Engineer: The target is the urease accessory protein UreF from Staphylococcus aureus.

Target sequence: ETYMQRNVIHDEQTFIAWLKMFLTEQLTYSDGLAMRLVYDALENNDAQKVLKIDKLLFVQNLPKETRVGAKQMGTRMVKLALELYDSEWITWYHQQMKEKHAKLNPAICFTMLGHHLGVDIETIIDYYLYQNVS

Starting minibinder: DKFEKALKGFEEKLKKLLKKVKKKTKNPKVPRKIKKFFRKVLKIIRRFARENGEDDFYEFLQNMKTLKKFAVLFVIHVLQKSS

Folding the sequences together gives this model.
């Protein structure tokens, strides 16, 4: 960051515009990418990859308030899903939180639910992202 | 009062969604299966309305939003399997 400022001082406005565009694209895309990776891990019965994605999503929510909100939403979603569905993946995910191995992310839980119901990943992502905007 | 108003609105949205489902399929098992699921959803949210105090209205609304997402996803699932 200091290196970039020192080397492009006369282009600072251009660099700031680039940085804003880069961050916006990464934030908008990250949940969808993570959901695709989770869905693939579920298809391959790769529980360790699910836990790695859970940890990645948790640390990528940089403000502390965002992390607490996401964990609260994830916990709410997991508990409600288990009242309505007998999902082995979601049951396992809840247990991983009890054992301190997972933080519970709402995008991951929703992907597990859609997968349990046999819904295609593009439909799962579209509905999840649309509801978050509204 | 505010819990009952929100619950009534949620029930109305589920009724409208079921009506749309009835227009999209000729298989009478589809709307029956969805109606049965909606009754489970309503039982859960009605329980939250009874258990919440005034300070928990935000949490009630968040639970309602989550259950709405599950209801729509279930409808999508059932309609996709019936095609």
């Amino acid at each position: 960051e200091t290196y970039m400022q020192r080397n492009v001082i006369h282009d600072e406005q251009t660099f700031i515009a680039w940085l804003k565009m880069f961050l916006t694209e990464q934030l908008t895309y990250s949940d969808g990418l993570a959901m695709r990776l989770v869905y693939d891990a579920l298809e391959n019965n790769d529980a360790q990859k699910v836990l790695k994605i859970d940890k990645l999503l948790f640390v990528q929510n940089l403000p502390k308030e965002t992390r607490v909100g996401a964990k609260q939403m994830g916990t709410r979603m997991v508990k409600l899903a288990l009242e309505l569905y007998d999902s082995e993946w979601i049951t396992w995910y809840h247990q991983q939180m009890k054992e301190k191995h997972a933080k519970l992310n709402p995008a991951i839980c929703f992907t597990m639910l859609g997968h349990h119901l046999g819904v295609d990943i593009e439909t799962i992502i579209d509905y999840y992202l649309y509801q978050n905007v509204s | 009062d505010k819990f009952e108003k929100a619950l009534k609105g949620f029930e109305e949205k589920l009724k409208k969604l079921l009506k749309k489902v009835k227009k999209k399929t000729k298989n009478p098992k589809v709307p029956r299966k969805i109606k049965k699921f909606f009754r489970k959803v309503l039982k859960i949210i009605r329980r939250f309305a009874r258990e919440n105090g005034e300070d928990d209205f935000y949490e009630f609304l968040q639970n309602m939003k989550t259950l709405k997402k599950f209801a729509v996803l279930f409808v999508i699932h059932v309609l996709q399997k019936s095609s």

Analyst: All structures and binding effects here are computed predictions, not laboratory measurements.

Engineer: The first step is K69L, in the binder's third helix. What happens?

Analyst: Predicted affinity rises, and this design becomes the reference. The lysine lies against the target's Y127 and Q131 and hydrogen-bonds to N132. Leucine gives up that bond but keeps the packing and also reaches F110. A nonpolar side chain probably suits these aromatic surroundings better than a charged one.

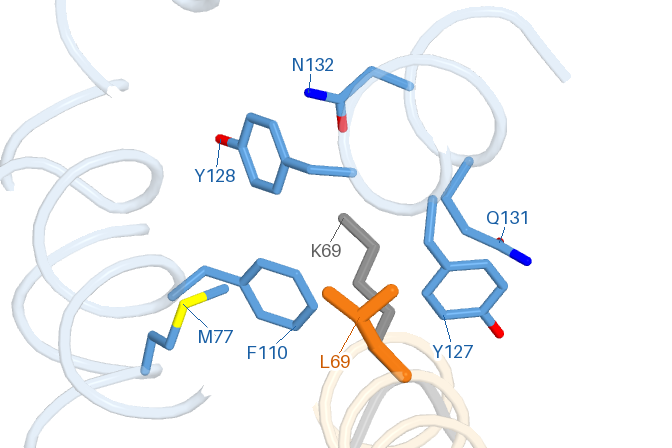
K69L with the target's F110, Y127, Q131 and N132, showing the old side chain in gray, the new one in orange and target residues in blue. In every panel, a dashed line is a polar contact in that particular model; the discussion ignores those that don't recur across predictions.

Engineer: What about L69F?

Analyst: It scores below the reference, so leucine stays. The ring picks up the target's M77 and Y128 but leaves Y127. Further along, the binder's Q80 gains a hydrogen bond to target D120, while its I76 loses touch with T123. The extra bulk may disturb how the helix sits.

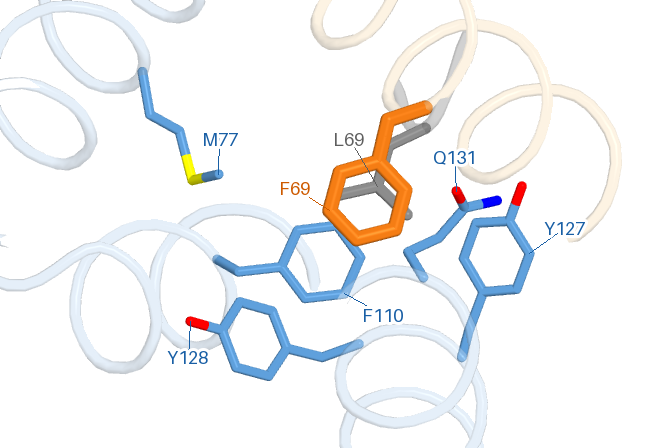
L69F with the target's M77, F110, Y127, Y128 and Q131.

Engineer: And V41T, in the second helix?

Analyst: The modelled interface deteriorates sharply. Valine rests on the target's L84, whereas threonine only grazes it. Their shapes are similar, so the likely problem is a hydroxyl replacing a methyl group beside a hydrophobic partner.

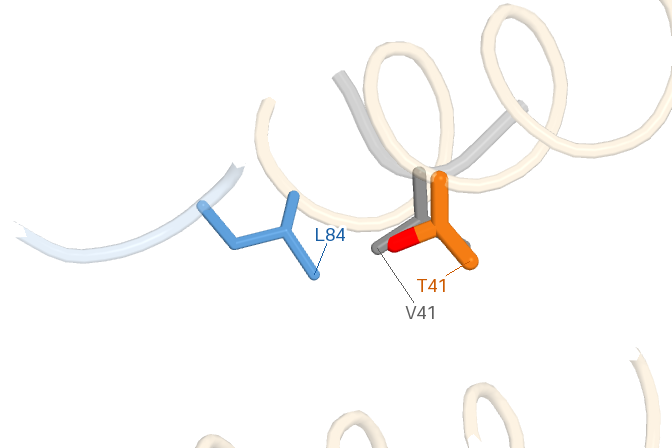
V41T beside the target's L84.

Engineer: How does I44K fare, one turn along?

Analyst: It is predicted to weaken binding severely. Isoleucine sits against the target's E83 and L84, and with lysine there is no reliable placement of the binder. Losing nonpolar cover over L84 could be responsible, but there are no trustworthy new contacts to inspect.

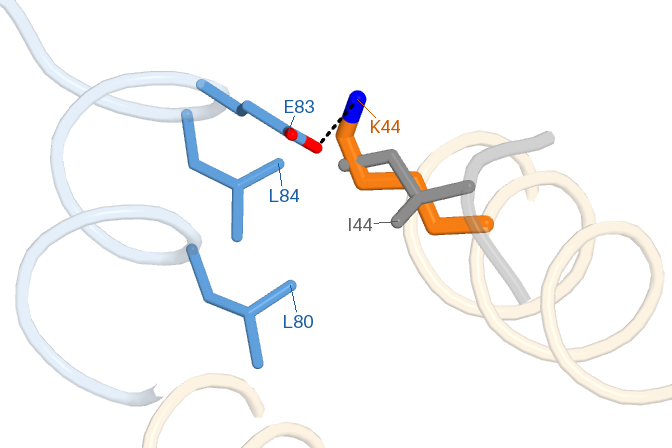
I44K with the target's L80, E83 and L84.

Engineer: Does I44R behave differently?

Analyst: Predicted affinity falls, though less steeply. Arginine forms a salt bridge with the target's E83 and lies against L80, but both it and the binder's V41 are now off L84. The charge pair apparently cannot repay the lost hydrophobic packing, so isoleucine stays.

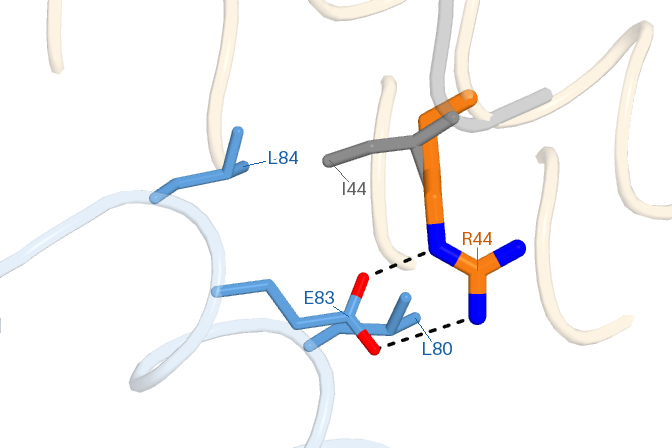
I44R with the target's L80, E83 and L84.

Engineer: Back on the third helix, what does V72M do?

Analyst: The modelled interface deteriorates. Methionine leans on the target's Y127, as valine does. The binder's I76 now meets that ring too, but its Q62 loses contact with target R76. The longer side chain finds no new partner and may simply take up room.

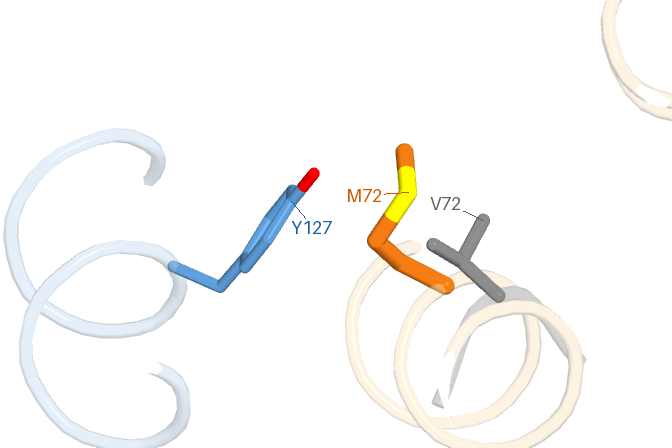
V72M beside the target's Y127.

Engineer: And V72G?

Analyst: Predicted affinity rises substantially, making this the new reference. Glycine itself hardly meets the target's Y127, but the binder's L69 backbone now hydrogen-bonds to that tyrosine and I76 settles against it. The binder's Q80 also bonds to target D120. Glycine usually costs helix stability, yet here removing the side chain seems to let the helix fit more closely around Y127.

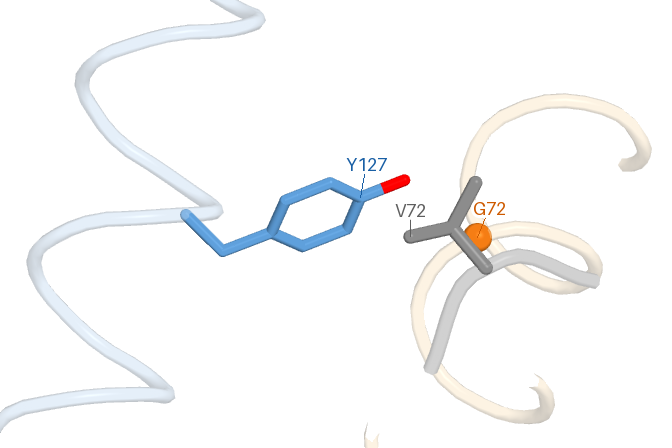
V72G beside the target's Y127.

Engineer: With K69L+V72G in place, what does L69S give?

Analyst: It scores below the reference. Serine keeps the backbone hydrogen bond to the target's Y127 but loses leucine's packing against F110, Y127, Y128 and Q131. Unlike position 72, this site appears to need filling.

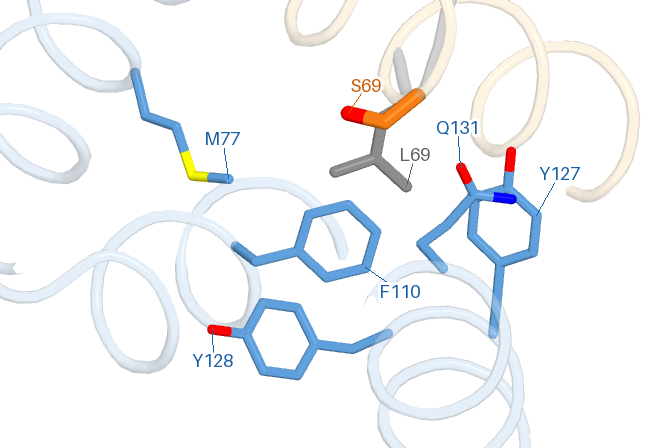
L69S with the target's F110, Y127, Y128 and Q131.

Engineer: What is the outcome for F37H, in the second helix?

Analyst: Predicted affinity drops steeply. Phenylalanine covers the target's L84 and Y85, while the smaller, more polar histidine holds only L84. The binder shifts, gaining some contacts along its second helix, but its E59, Q62 and N63 lose interactions with target R76. That suggests F37 helps set the whole orientation.

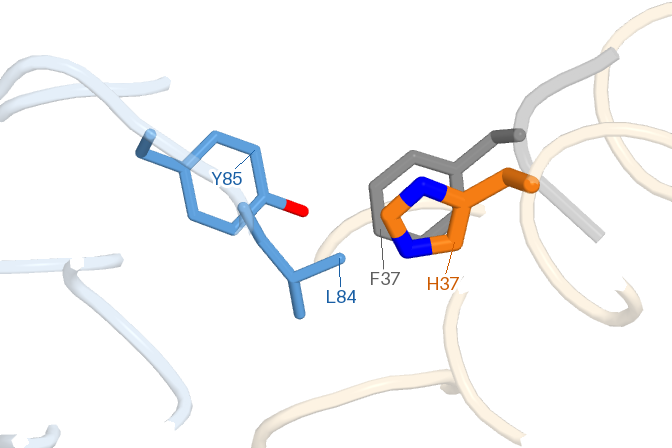
F37H with the target's L84 and Y85.

Engineer: How about F37L?

Analyst: This too is predicted to weaken binding greatly. Leucine makes only glancing contact with the target's L84 and Y85. Hydrophobicity alone seems insufficient, and both replacements point to a need for phenylalanine's reach and broad nonpolar face.

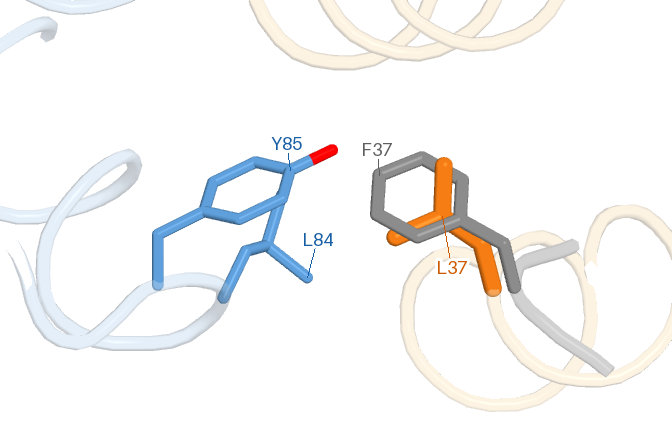
F37L with the target's L84 and Y85.

Engineer: What does Q80N do, near the binder's C-terminus?

Analyst: The modelled interface deteriorates. Glutamine hydrogen-bonds to the target's D120, but asparagine finds no lasting partner, and the bond from the binder's L69 backbone to Y127 also disappears. The same amide on a chain one carbon shorter probably cannot span the gap.

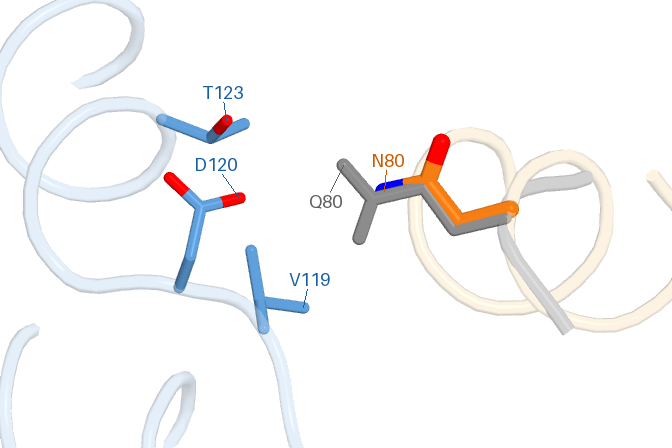
Q80N with the target's V119, D120 and T123.

Engineer: And E59P, early in the third helix?

Analyst: Predicted affinity falls. Glutamate forms a salt bridge with the target's R76, which proline scarcely reaches. Losing the charge pair is the simplest explanation, although proline may also strain the helix.

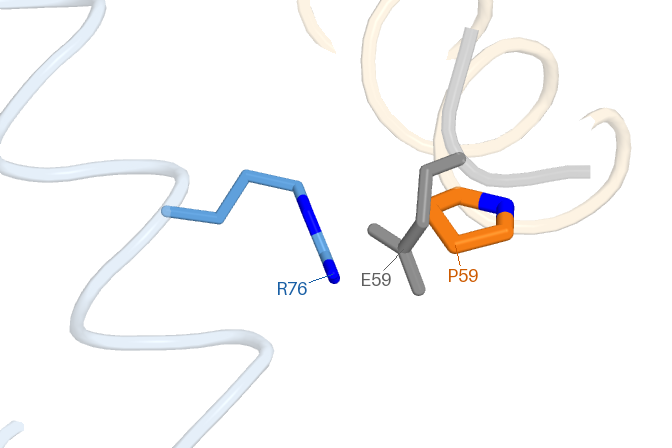
E59P beside the target's R76.

Engineer: Where does L73W land?

Analyst: It scores far below the reference. Leucine nestles among the target's F110, L113 and L117, and with tryptophan the binder's position becomes uncertain. The double ring is probably too large for that hydrophobic pocket.

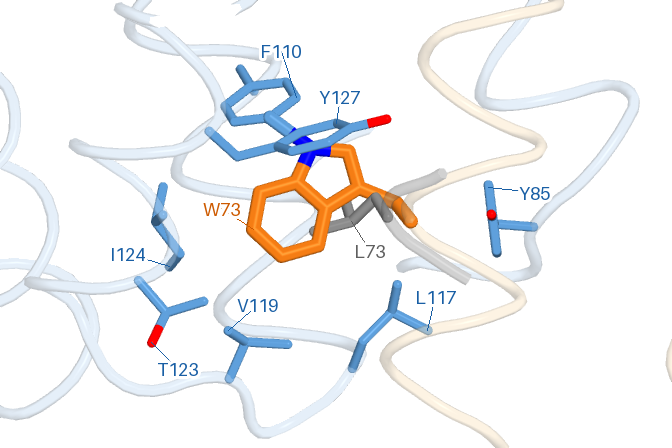
L73W with the target's Y85, F110, L117, V119 and Y127.

Engineer: What happens with V41K?

Analyst: Predicted affinity falls drastically. In place of valine's contact with the target's L84, there is no dependable model of the complex. Taken with threonine, this suggests that position 41 needs to stay nonpolar.

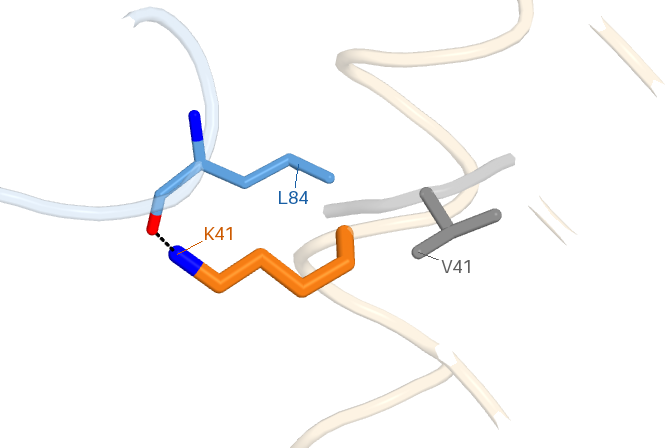
V41K beside the target's L84.

Engineer: And G72E?

Analyst: The change is predicted to weaken binding, so glycine stays. Glutamate presses against the target's Y127, and the binder's L69 loses its backbone hydrogen bond to that residue. That bond is absent with valine and methionine too, suggesting that these side chains all get in the tyrosine's way.

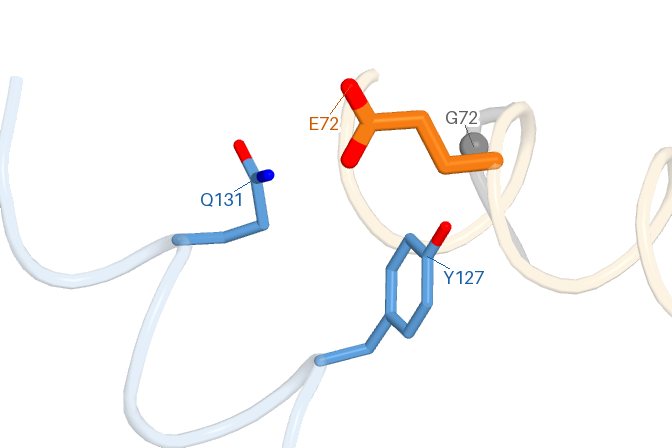
G72E with the target's Y127 and Q131.

Engineer: What does N63K do in the third helix?

Analyst: The modelled interface improves, and this becomes the reference. Asparagine hydrogen-bonds to the target's R76 and lies against both R76 and L80. Lysine keeps the packing without the bond, and brings a positive charge near an arginine, so the contacts don't explain the gain. Lysine's greater preference for helices may contribute.

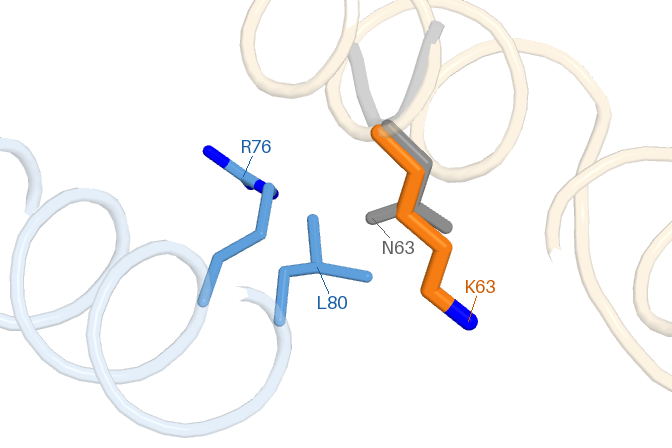
N63K with the target's R76 and L80.

Engineer: On N63K+K69L+V72G, how does F70R fare?

Analyst: Predicted affinity drops heavily. Phenylalanine sits at the heart of the interface, among the target's M77, L80, A81, L84, F110 and L113. With arginine, no credible binding arrangement emerges, probably because a charge would be buried in nonpolar surroundings.

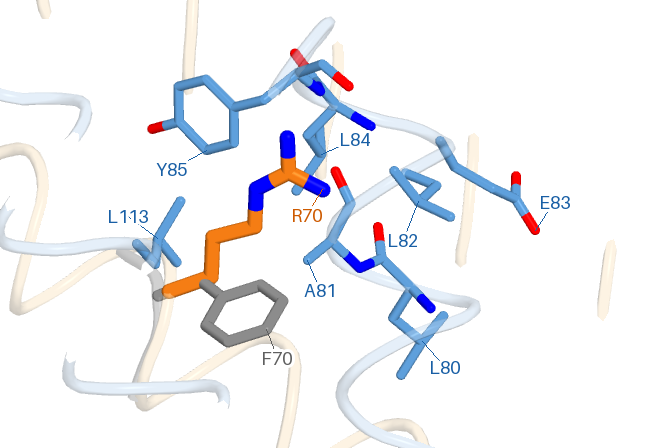
F70R, laid onto the earlier design's pose, with the target's L80, A81, L84, Y85 and L113.

Engineer: What about L69F on this newer reference?

Analyst: It scores far below it. The ring keeps leucine's target partners and the backbone bond to Y127, and adds M77. New contacts appear elsewhere too, including the binder's K40 against target L84. None of that explains the loss, though crowding is plausible, since phenylalanine trails leucine in both backgrounds.

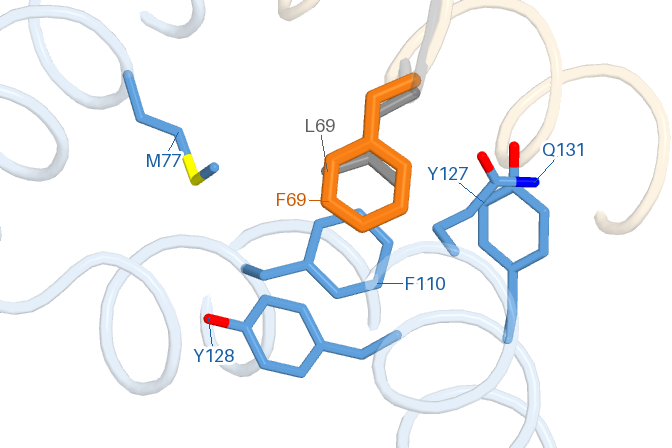
L69F with the target's M77, F110, Y127, Y128 and Q131.

Engineer: And I44V?

Analyst: Predicted affinity is essentially unchanged, and the reference keeps isoleucine. Valine only brushes the target's L80, E83 and L84, where isoleucine rests against the latter two. Given the lysine and arginine results, staying compact and nonpolar may matter more here than close packing.

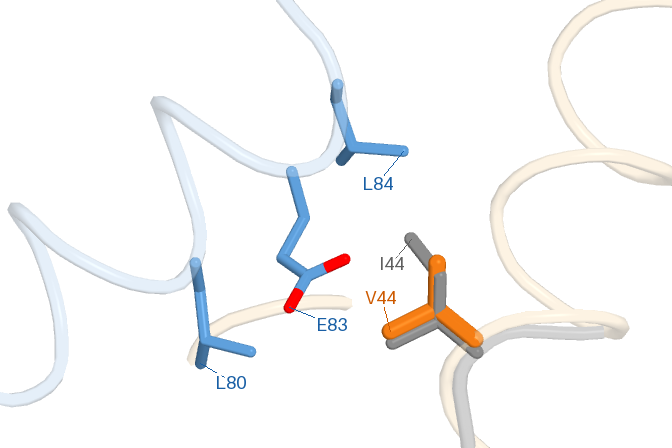
I44V with the target's L80, E83 and L84.

Engineer: Which design comes out best overall?

Analyst: The one carrying N63K+K69L+V72G. It scores far above the starting design, and its interface is predicted with confidence.

Final sequence: DKFEKALKGFEEKLKKLLKKVKKKTKNPKVPRKIKKFFRKVLKIIRRFARENGEDDFYEFLQKMKTLKLFAGLFVIHVLQKSS

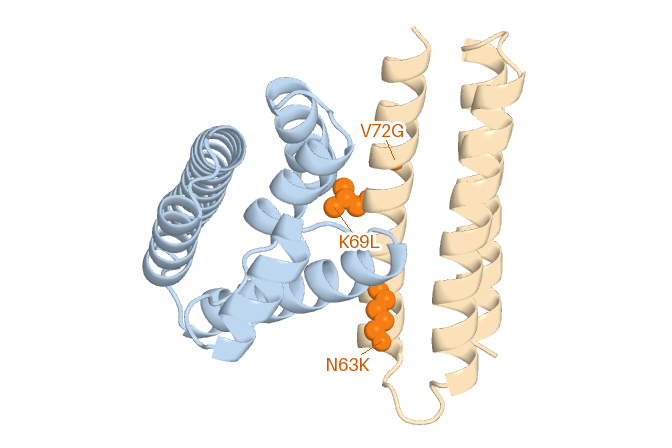
The whole final complex, with the target in pale blue, the binder in pale orange and side chains that differ from the start as orange spheres.

Engineer: So what does this target want from a binder?

Analyst: The predictions favor a hydrophobic core with carefully sized side chains. On the binder's third helix, that means phenylalanine at 70, leucine at 73 against the target's F110, L113 and L117, and leucine at 69 among the target's aromatic rings. Glycine at 72 appears to leave room for target Y127. On the second helix, they favor phenylalanine at 37 over the target's L84 and Y85, valine at 41, and isoleucine or valine at 44.

Around that core, they favor binder E59 pairing with target R76, binder Q80 reaching target D120, and lysine over asparagine at 63. The binder's R47 also pairs with target E83, and its H77 bonds to the backbone of target L117, though no step tests either.

The changes to avoid are polar or charged side chains at 37, 41, 44, 69 and 70, larger rings at 69 and 73, bulk at 72, proline at 59, and shorter side chains at 37 and 80. In these models, an extra contact or salt bridge is no guarantee of a better fit.